# Reshaping a minibinder against the YprB ribonuclease H-like domain

The target was a bacterial YprB ribonuclease H-like domain-containing protein, possibly a single domain of it. Its site combined loops with accessible backbone groups, helices bearing aromatic side chains, and scattered charges.

Target sequence: MEAYLDIETTGLSPYQSELTVIGIHLVNGDSIPGLIQLVGKECTAENVMASLAGTDILYTYNGKGFDLPFIHRKLGIDLSRHFNHRDLMFDCWDKNLKGGLKKVECQLGISRELTEVNGYIAVQLWWSYINNFDTRALKTLLAYNREDVVNLKTLKDMLLNNCTY

Starting 75-residue minibinder: DDDDDVLFSKEEIKEFLKEAKEELKELKDDDGDIADKWKKEIKEIIKTAEYLLDNSDDDQVKAPAAAFFMKEFNQ

Structure prediction before any mutation:
Amino acid sequence: MEAYLDIETTGLSPYQSELTVIGIHLVNGDSIPGLIQLVGKECTAENVMASLAGTDILYTYNGKGFDLPFIHRKLGIDLSRHFNHRDLMFDCWDKNLKGGLKKVECQLGISRELTEVNGYIAVQLWWSYINNFDTRALKTLLAYNREDVVNLKTLKDMLLNNCTY
Amino acid sequence: DDDDDVLFSKEEIKEFLKEAKEELKELKDDDGDIADKWKKEIKEIIKTAEYLLDNSDDDQVKAPAAAFFMKEFNQ
């Protein structure tokens, strides 16, 4: 089983910021893919480990530099010690595809509906939800996170020809 | 709490530096507490990247994992 993980946060530093969403796209061959999104207080080590149970390979984009260290600092678990982690940013670099996920998506023709949302805007959406009870802002944040983990699967397939166990 | 050190190549650090500068440029006209915090964190990434590139002879550089926290690079 393959997992595609992306986090949302209130900032870049885990010392001054919190997890807001942990998105996990689960793929098992031709089975219907799963989506788990842990929100706010649901972002716990127990819930992350339960959501990833049975994962053979964990894919991220820049998870070496961001997602995994952030999770480790906030939740006390090092996912690279529990799962076979592959950071697709470096697979992109091997093919001279440089920059953020959206830039690489454009280079490869991977479509995205939420082109105006990024990590900075995601922080604004979170606080609009928390401070103003704006549930549409939360829906947008979750849609952005979902798009990231779904597109990460598409990216993996293009880079690696969808190798399976 | 610093046992999270990660090996980065100079090429990785140069890319983080490039993307951080582009992100800071895109936020140039944004104001407010969220924007100020985001810009400050990006400036810290830039400073750290420049320091490591200037002060490392080895192609592999050991740095705290938090040194280059970039969630989204330039769109």
């Amino acid at each position: 089983m393959e997992a595609y993980l992306d986090i949302e946060t209130t900032g870049l530093s885990p010392y001054q910021s919190e997890l807001t969403v942990i998105g996990i796209h689960l793929v098992n061959g031709d089975s219907i893919p799963g989506l788990i999104q842990l929100v706010g207080k649901e972002c716990t080590a127990e819930n992350v480990m339960a959501s990833l149970a049975g994962t053979d390979i964990l894919y991220t984009y820049n998870g070496k530099g961001f997602d995994l260290p952030f999770i480790h600092r906030k939740l006390g678990i090092d996912l690279s010690r529990h799962f076979n982690h592959r950071d697709l940013m470096f697979d992109c670099w091997d093919k001279n595809l440089k920059g953020g996920l959206k830039k690489v998506e454009c280079q490869l023709g991977i479509s995205r509906e939420l082109t105006e949302v990024n990590g900075y805007i995601a922080v604004q959406l979170w606080w609009s939800y928390i401070n103003n009870f704006d549930t549409r802002a939360l829906k947008t944040l979750l849609a952005y996170n979902r798009e990231d983990v779904v597109n990460l699967k598409t990216l993996k397939d293009m880079l690696l020809n969808n190798c399976t166990y | 709490d610093d046992d999270d050190d990660v090996l980065f190549s100079k090429e990785e650090i140069k890319e983080f530096l490039k993307e951080a500068k582009e992100e800071l440029k895109e936020l140039k006209d944004d104001d407010g507490d969220i924007a100020d915090k985001w810009k400050k964190e990006i400036k810290e990434i830039i400073k750290t990247a420049e320091y490591l590139l200037d002060n490392s002879d080895d192609d592999q550089v050991k740095a705290p994992a938090a040194a280059f926290f970039m969630k989204e690079f330039n769109q």

The binder's first helix lay against target M89, F90 and W93, and its second against target L12 and Y120. A short strand met target K64, and a C-terminal loop ran past target P69 and F66.

All structures and binding outcomes here were computed, and none was checked by experiment. Each variant was built from, and compared with, the best design up to that point, called the working design.

## K37N+E41D+F73I

K37N+E41D+F73I was predicted to leave binding about unchanged and was not kept. In the second helix, N37 lost the lysine's hydrogen bonds to target Q16 and S17, while D41 still bonded to the backbone of target L12 and also reached that of S13. Loop position 73 only grazed the target with either side chain.

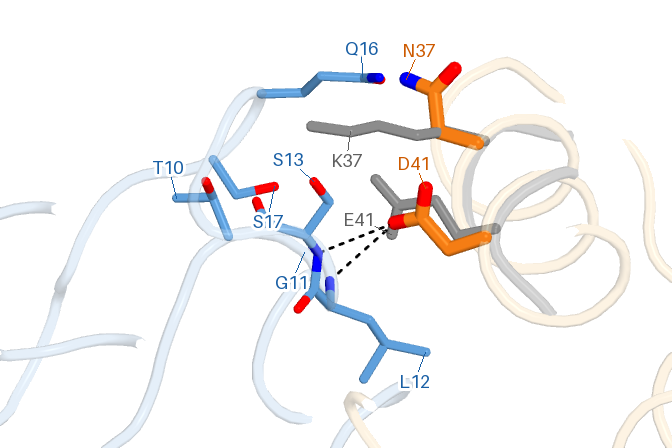
E41D and K37N near target L12, S13, Q16 and S17, with old side chains gray, new ones orange and target residues blue. Throughout, dashed lines are the polar contacts of just the one model drawn; the text goes by what most predictions agree on, which may be fewer bonds.

## W38Y+E41I+Q75A

W38Y+E41I+Q75A was expected to be a weaker binder, and it could not be placed reliably. W38 had rested against target G11, L12, G119, Y120 and V123, a largely nonpolar patch that may not suit a hydroxyl. Isoleucine could not reproduce E41's hydrogen bonding, while terminal Q75 had only brushed target K102.

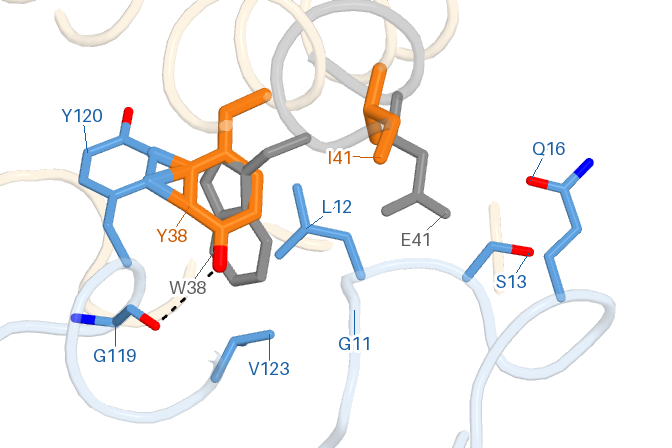
W38Y and E41I beside target G11, L12, Y120 and V123.

## E12F+E41R

The pair E12F+E41R was predicted to diminish binding. In the first helix, E12 had leaned on target F90 and W93, while E41 had bonded to the backbone of target L12. Arginine's length and reversed charge may fit that loop poorly, but no dependable arrangement emerged to show it.

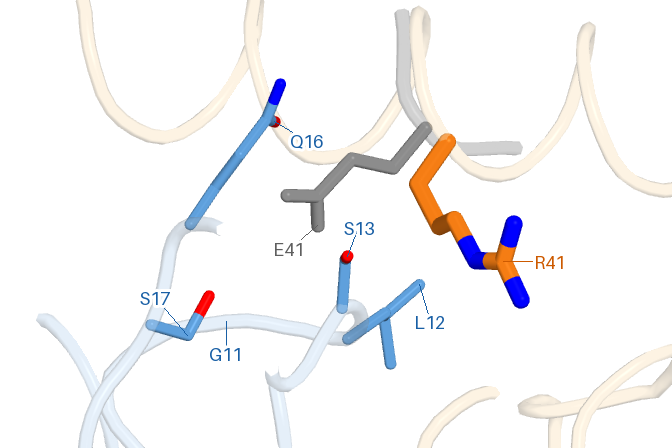
E41R beside target G11, L12, S13, Q16 and S17.

## W38F+F68V

W38F+F68V was predicted to boost binding and became the working design. F38 held on to target G11, L12, Y120 and V123, and loop residue V68 settled against target G65, which F68 had only skimmed. Binder F8 also reached G65, and E41 gained a hydrogen bond to the backbone of target S13.

Smaller nonpolar side chains may have let the binder sit closer, outweighing the loss of E11's salt bridge to target K98 and D30's hydrogen bond to target Y120. Neither substitution was tested alone.

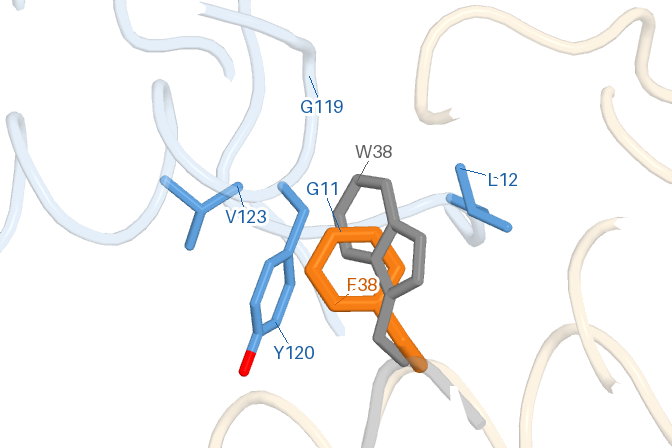
W38F among target G11, L12, G119, Y120 and V123.

## F8L+F38K+E41Y

A much weaker binder was expected from F8L+F38K+E41Y, whose placement was uncertain. Strand residue F8 had touched target K64, G65 and F90, and leucine offered less surface. Lysine brought a charge to the nonpolar patch at target L12 and V123, while tyrosine replaced a carboxylate bonded to target L12, S13 and S17. Any of these could have been costly.

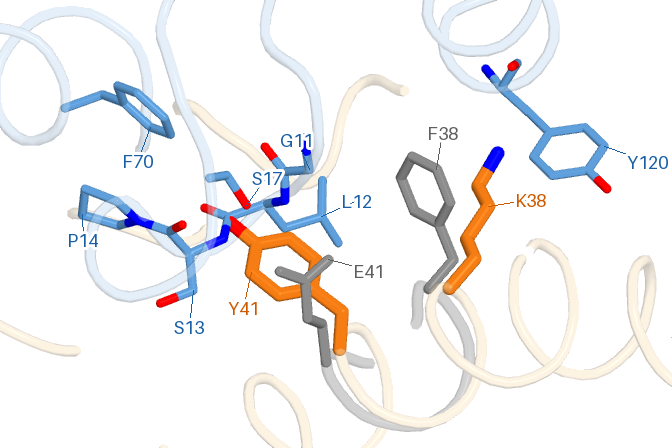
E41Y and F38K near target L12, S13 and Y120, with the variant laid onto the earlier design's pose.

## E15K+A66S+K71Y

E15K+A66S+K71Y was predicted to diminish binding sharply, leaving no trustworthy model of the complex. First-helix E15 had lain against target W93 and loop residue A66 against target P14, while K71 had no lasting partner in the working design. Reversing E15's charge near target K98 may have hurt, though the contacts did not single out a cause.

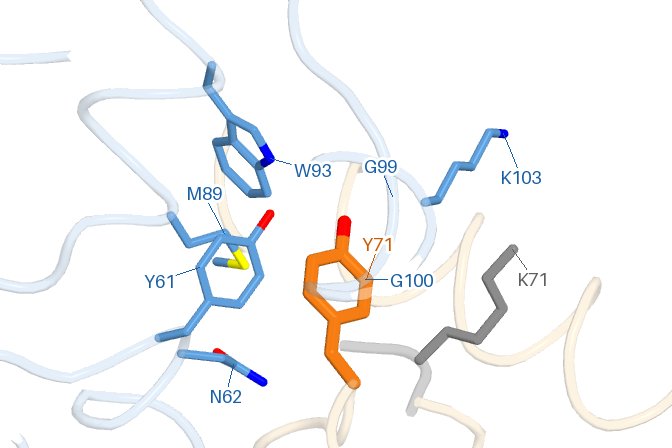
K71Y with target Y61, N62, M89, W93 and K103.

## A65F+F73N

With A65F+F73N, the design was expected to be a weaker binder. Both loop positions disengaged: A65 had met target P69, and F73 had covered target L12, G119 and Y120. A ring may have been too bulky at binder position 65, and asparagine too polar at 73.

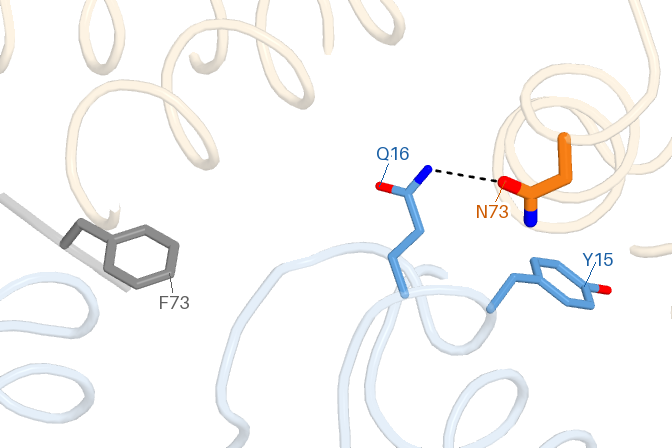
F73N near target Y15 and Q16, with the old binder laid onto the new pose.

## F16N+E41L

F16N+E41L was predicted to diminish binding greatly, and its position on the target was unresolved. First-helix F16 had nestled against target M89 and W93, where a small amide would be a poor stand-in for a ring. E41L made the opposite trade, putting a hydrocarbon where the target loop had offered hydrogen bonds.

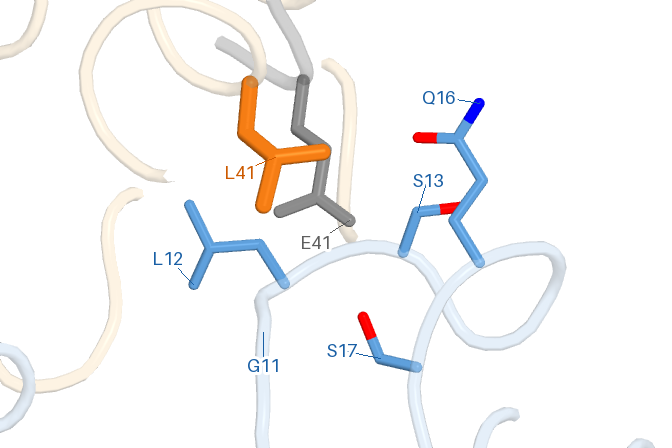
E41L next to target G11, L12, S13, Q16 and S17.

## V61I+F69L+F73N

The variant V61I+F69L+F73N was expected to be a far weaker binder. Strand position 61 stayed out of contact, while positions 69 and 73 both let go of target L12. Binder M70 also slipped from target M89, W93 and G99, suggesting that the loop's residues depended on one another for placement.

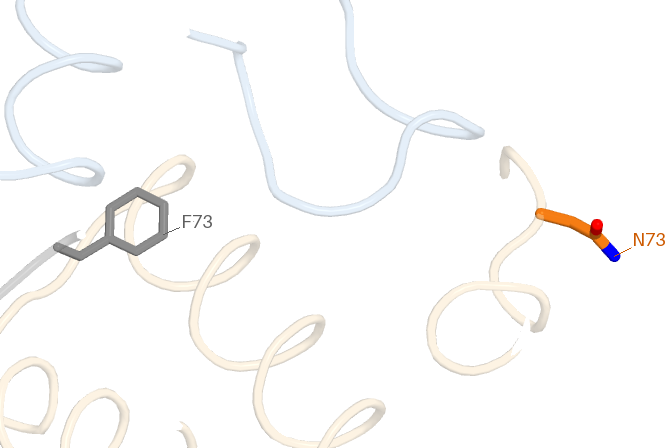
F73N with the old binder laid onto the new pose and no target residue near enough to draw.

## E41T+M70I+F73M

Together, E41T+M70I+F73M were predicted to diminish binding severely, and no reliable complex resulted. Threonine probably lacked E41's reach toward target L12, S13 and S17. In the binder's loop, branched isoleucine replaced a flexible methionine that had fitted among target N62, M89, W93 and G99, and position 73 gave up its ring beside target Y120.

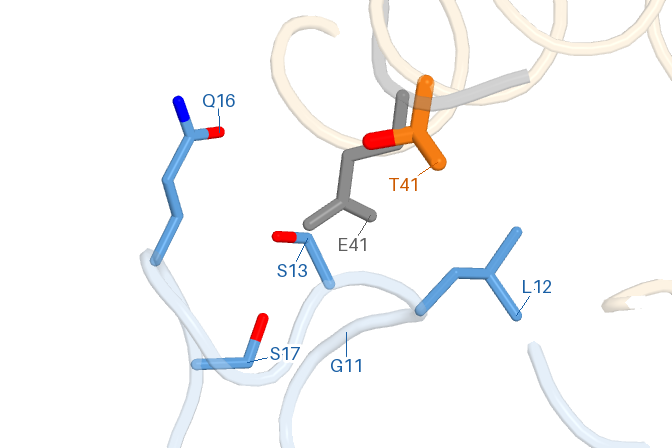
E41T alongside target G11, L12, S13, Q16 and S17.

## E12Q+M70Y

Predicted binding held roughly steady with E12Q+M70Y, so the working design stayed. Y70 found target L12 and F66 in place of methionine's partners. Q12 kept target W93 but not F90, and binder L7 lost its backbone hydrogen bond to target K64. Gains and losses may have cancelled.

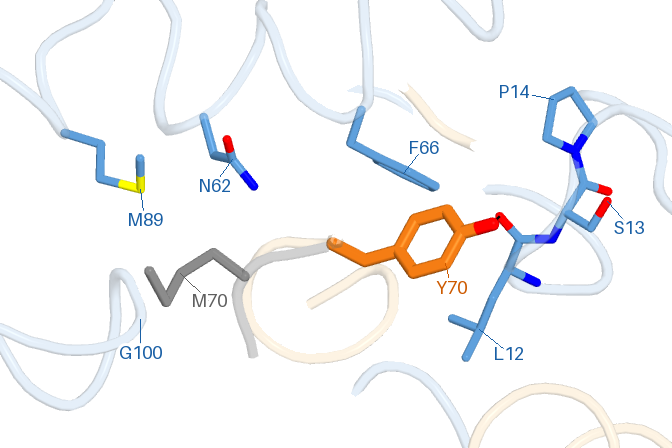
M70Y among target L12, N62, F66 and M89.

## E19M+A66G

E19M+A66G was expected to bind about as well as the working design and was set aside. First-helix M19 made firmer contact with target G99, and binder D4 gained a salt bridge to target R81. In exchange, G66 left target P14, and binder M70 lost target M89 and W93.

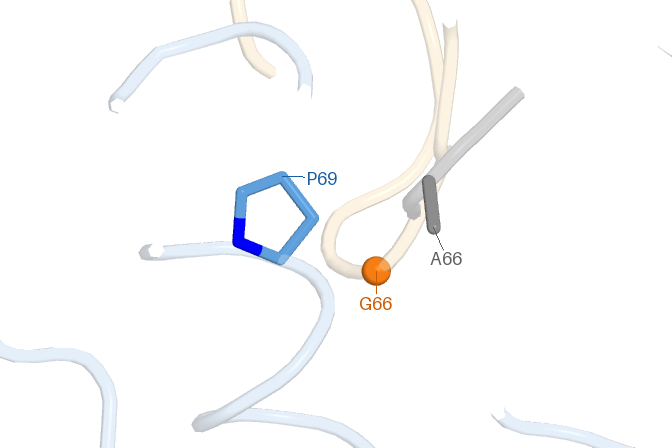
A66G near target P69, with the old binder laid onto the new pose.

## F8Q+I42V

F8Q+I42V was expected to be a much weaker binder, with no well-defined placement. Second-helix I42 had only glanced off target L12, whereas F8 had spanned target K64, G65 and F90. Losing that ring is a plausible cause, although shortening I42 might also have disturbed the binder's own fold.

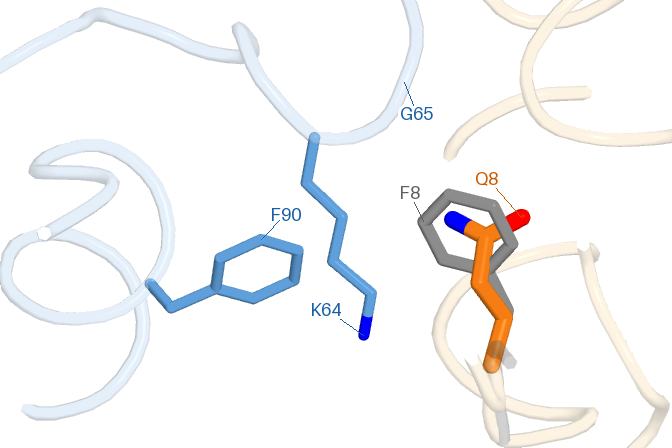
F8Q near target K64, G65 and F90, with the variant laid onto the earlier design's pose.

## L7M+E12P+M70E

The combination L7M+E12P+M70E was predicted to diminish binding steeply, and its geometry was uncertain. L7 had bonded to target K64 through its backbone, which methionine could also do. Proline, however, tends to disrupt helices, and M70E put a charge where methionine had met nonpolar target M89 and W93.

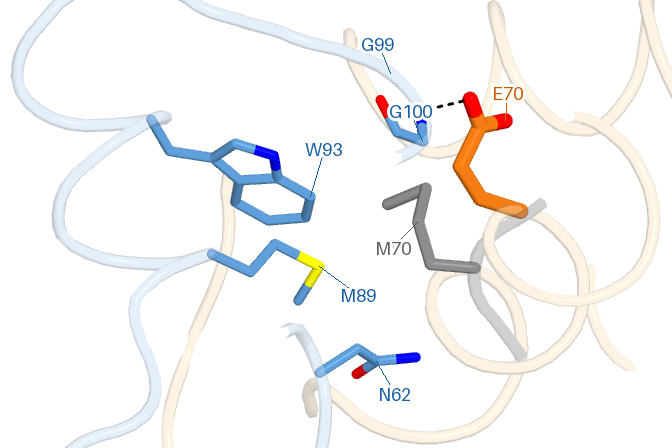
M70E with target N62, M89, W93, G99 and G100.

## E41D+E72Q

A weaker binder was expected from E41D+E72Q. Loop residue Q72 removed a negative charge near target D6 and D148, but lost the backbone pairing with target G119, which passed to binder F73. D41 still touched target L12 yet made none of E41's hydrogen bonds. Aspartate had kept such bonds in the first variant, so its shorter reach may suffice only in some settings.

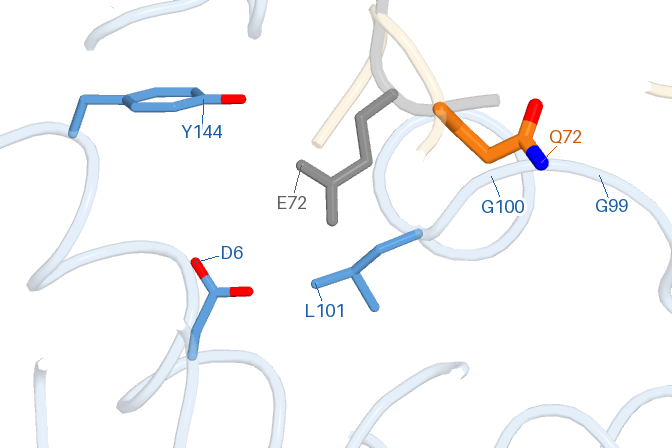
E72Q near target D6, G99, G100, L101 and Y144.

## E15N+L27M

E15N+L27M, both in the first helix, was predicted to diminish binding. N15 remained against target W93, but M27 did not keep leucine's contact with target Y120. Binder F8 and M70 lost contacts too, so the cost may have been spread across the interface.

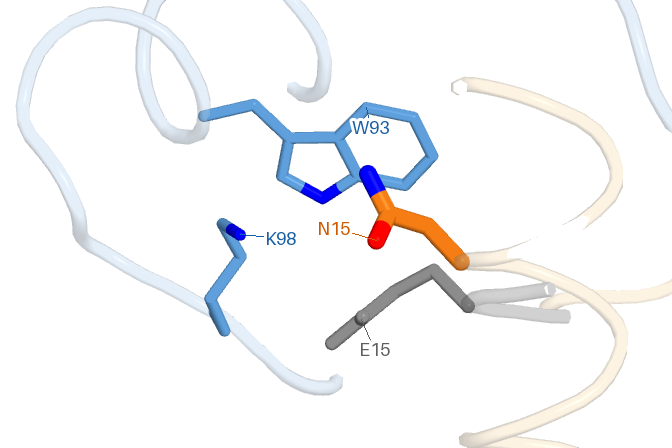
E15N beside target W93 and K98.

## F16Y+A66R+F73I

F16Y+A66R+F73I was expected to be a stronger binder and became the working design, retaining W38F+F68V. Y16 left target W93 but stayed against M89 and hydrogen-bonded to N62, a setting suited to a ring with a polar tip. R66 stretched along target H72 and R73 instead of P14.

I73 paired its backbone with those of target G119 and Y120, where F73 had made packing contacts. All three substitutions may have contributed, though F73I had earlier been part of a variant with no predicted gain.

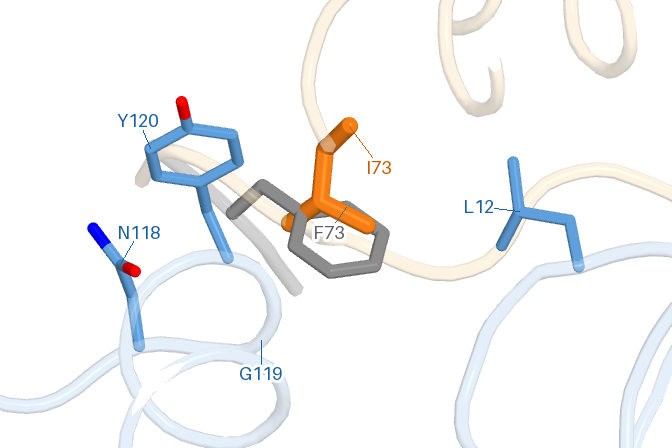
F73I beside target L12, N118, G119 and Y120.

## E12V+K40R

E12V+K40R was predicted to boost binding, and both substitutions were carried forward. V12 gave up a salt bridge to target K64 but stayed against F90 and W93, whose rings may prefer a compact nonpolar neighbour. Binder F8 regained target G65. Second-helix position 40 only brushed target Q16 before and after, which points toward V12 without isolating it.

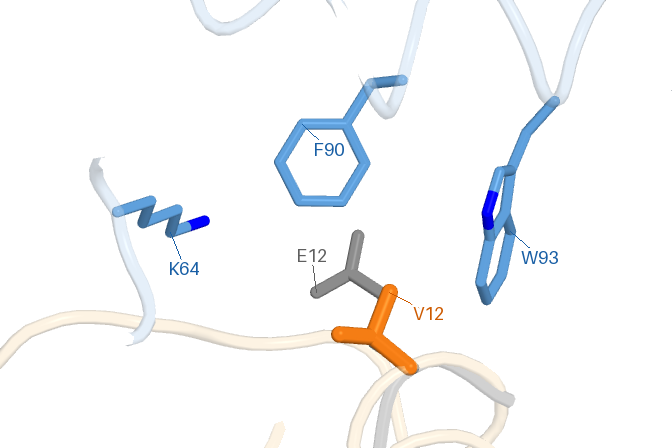
E12V near target K64, F90 and W93.

## D1E+R66N+N74S

Little change in binding was predicted for D1E+R66N+N74S, and it was not adopted. N-terminal E1 hydrogen-bonded to target D78 and H82, S74 bonded to target N118, and N66 kept target H72 while removing a positive charge beside R73. Binder Q75 lost target K102. The contacts did not explain why the new bonds brought no net benefit.

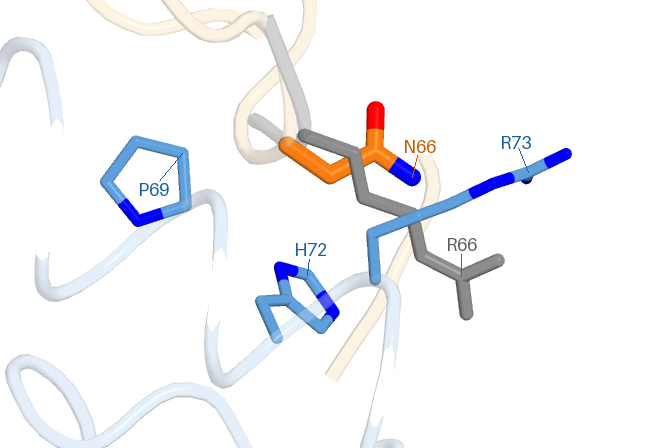
R66N beside target P69, H72 and R73.

## The resulting design

The best design overall carried E12V+F16Y+W38F+K40R+A66R+F68V+F73I. It was expected to be a far stronger binder than the starting design, and its interface was modelled with confidence.

Final sequence: DDDDDVLFSKEVIKEYLKEAKEELKELKDDDGDIADKFKREIKEIIKTAEYLLDNSDDDQVKAPARAVFMKEINQ

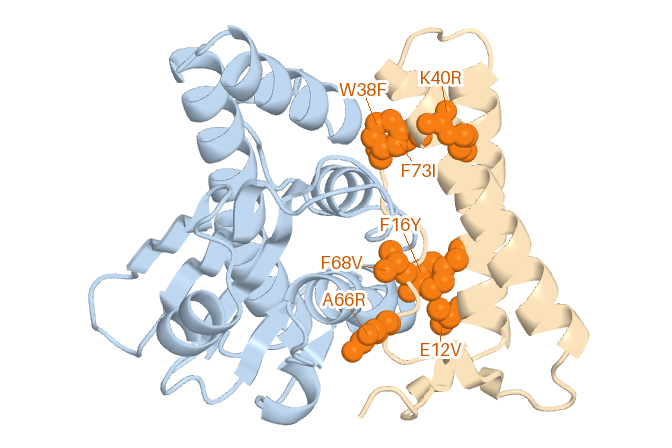
The whole final complex, with the target pale blue, the binder pale orange and side chains that differ from the start as orange spheres.

## What this target wants from a binder

In the second helix, the predictions favored phenylalanine at position 38 against target G11, L12, Y120 and V123, flanked by nonpolar I34, I42 and I45. They also favored glutamate at 41, hydrogen-bonded to target L12, S13 and S17. Every variant without a carboxylate there was predicted to bind more weakly, though each carried other substitutions.

In the short strand and first helix, the preferred design kept L7's backbone bond to target K64 and F8's ring beside K64 and G65. It placed a small nonpolar residue at 12 against target F90 and W93, and a tyrosine at 16 that reached both target M89 and N62.

In the C-terminal loop, the predictions favored nonpolar side chains combined with backbone hydrogen bonds. V68 sat among target P14, F66, P69 and F70, while the backbones of F69, M70 and I73 bonded to target G65, N62 and the G119–Y120 segment, respectively. Binder K71 formed salt bridges with target D6 and D67.

The predictions argued against charges at binder positions 38 and 70, proline at 12, asparagine at 73, and removing the ring at 8 or 16. Because substitutions always came in groups, these are inferences about each position, best supported where different variants agreed.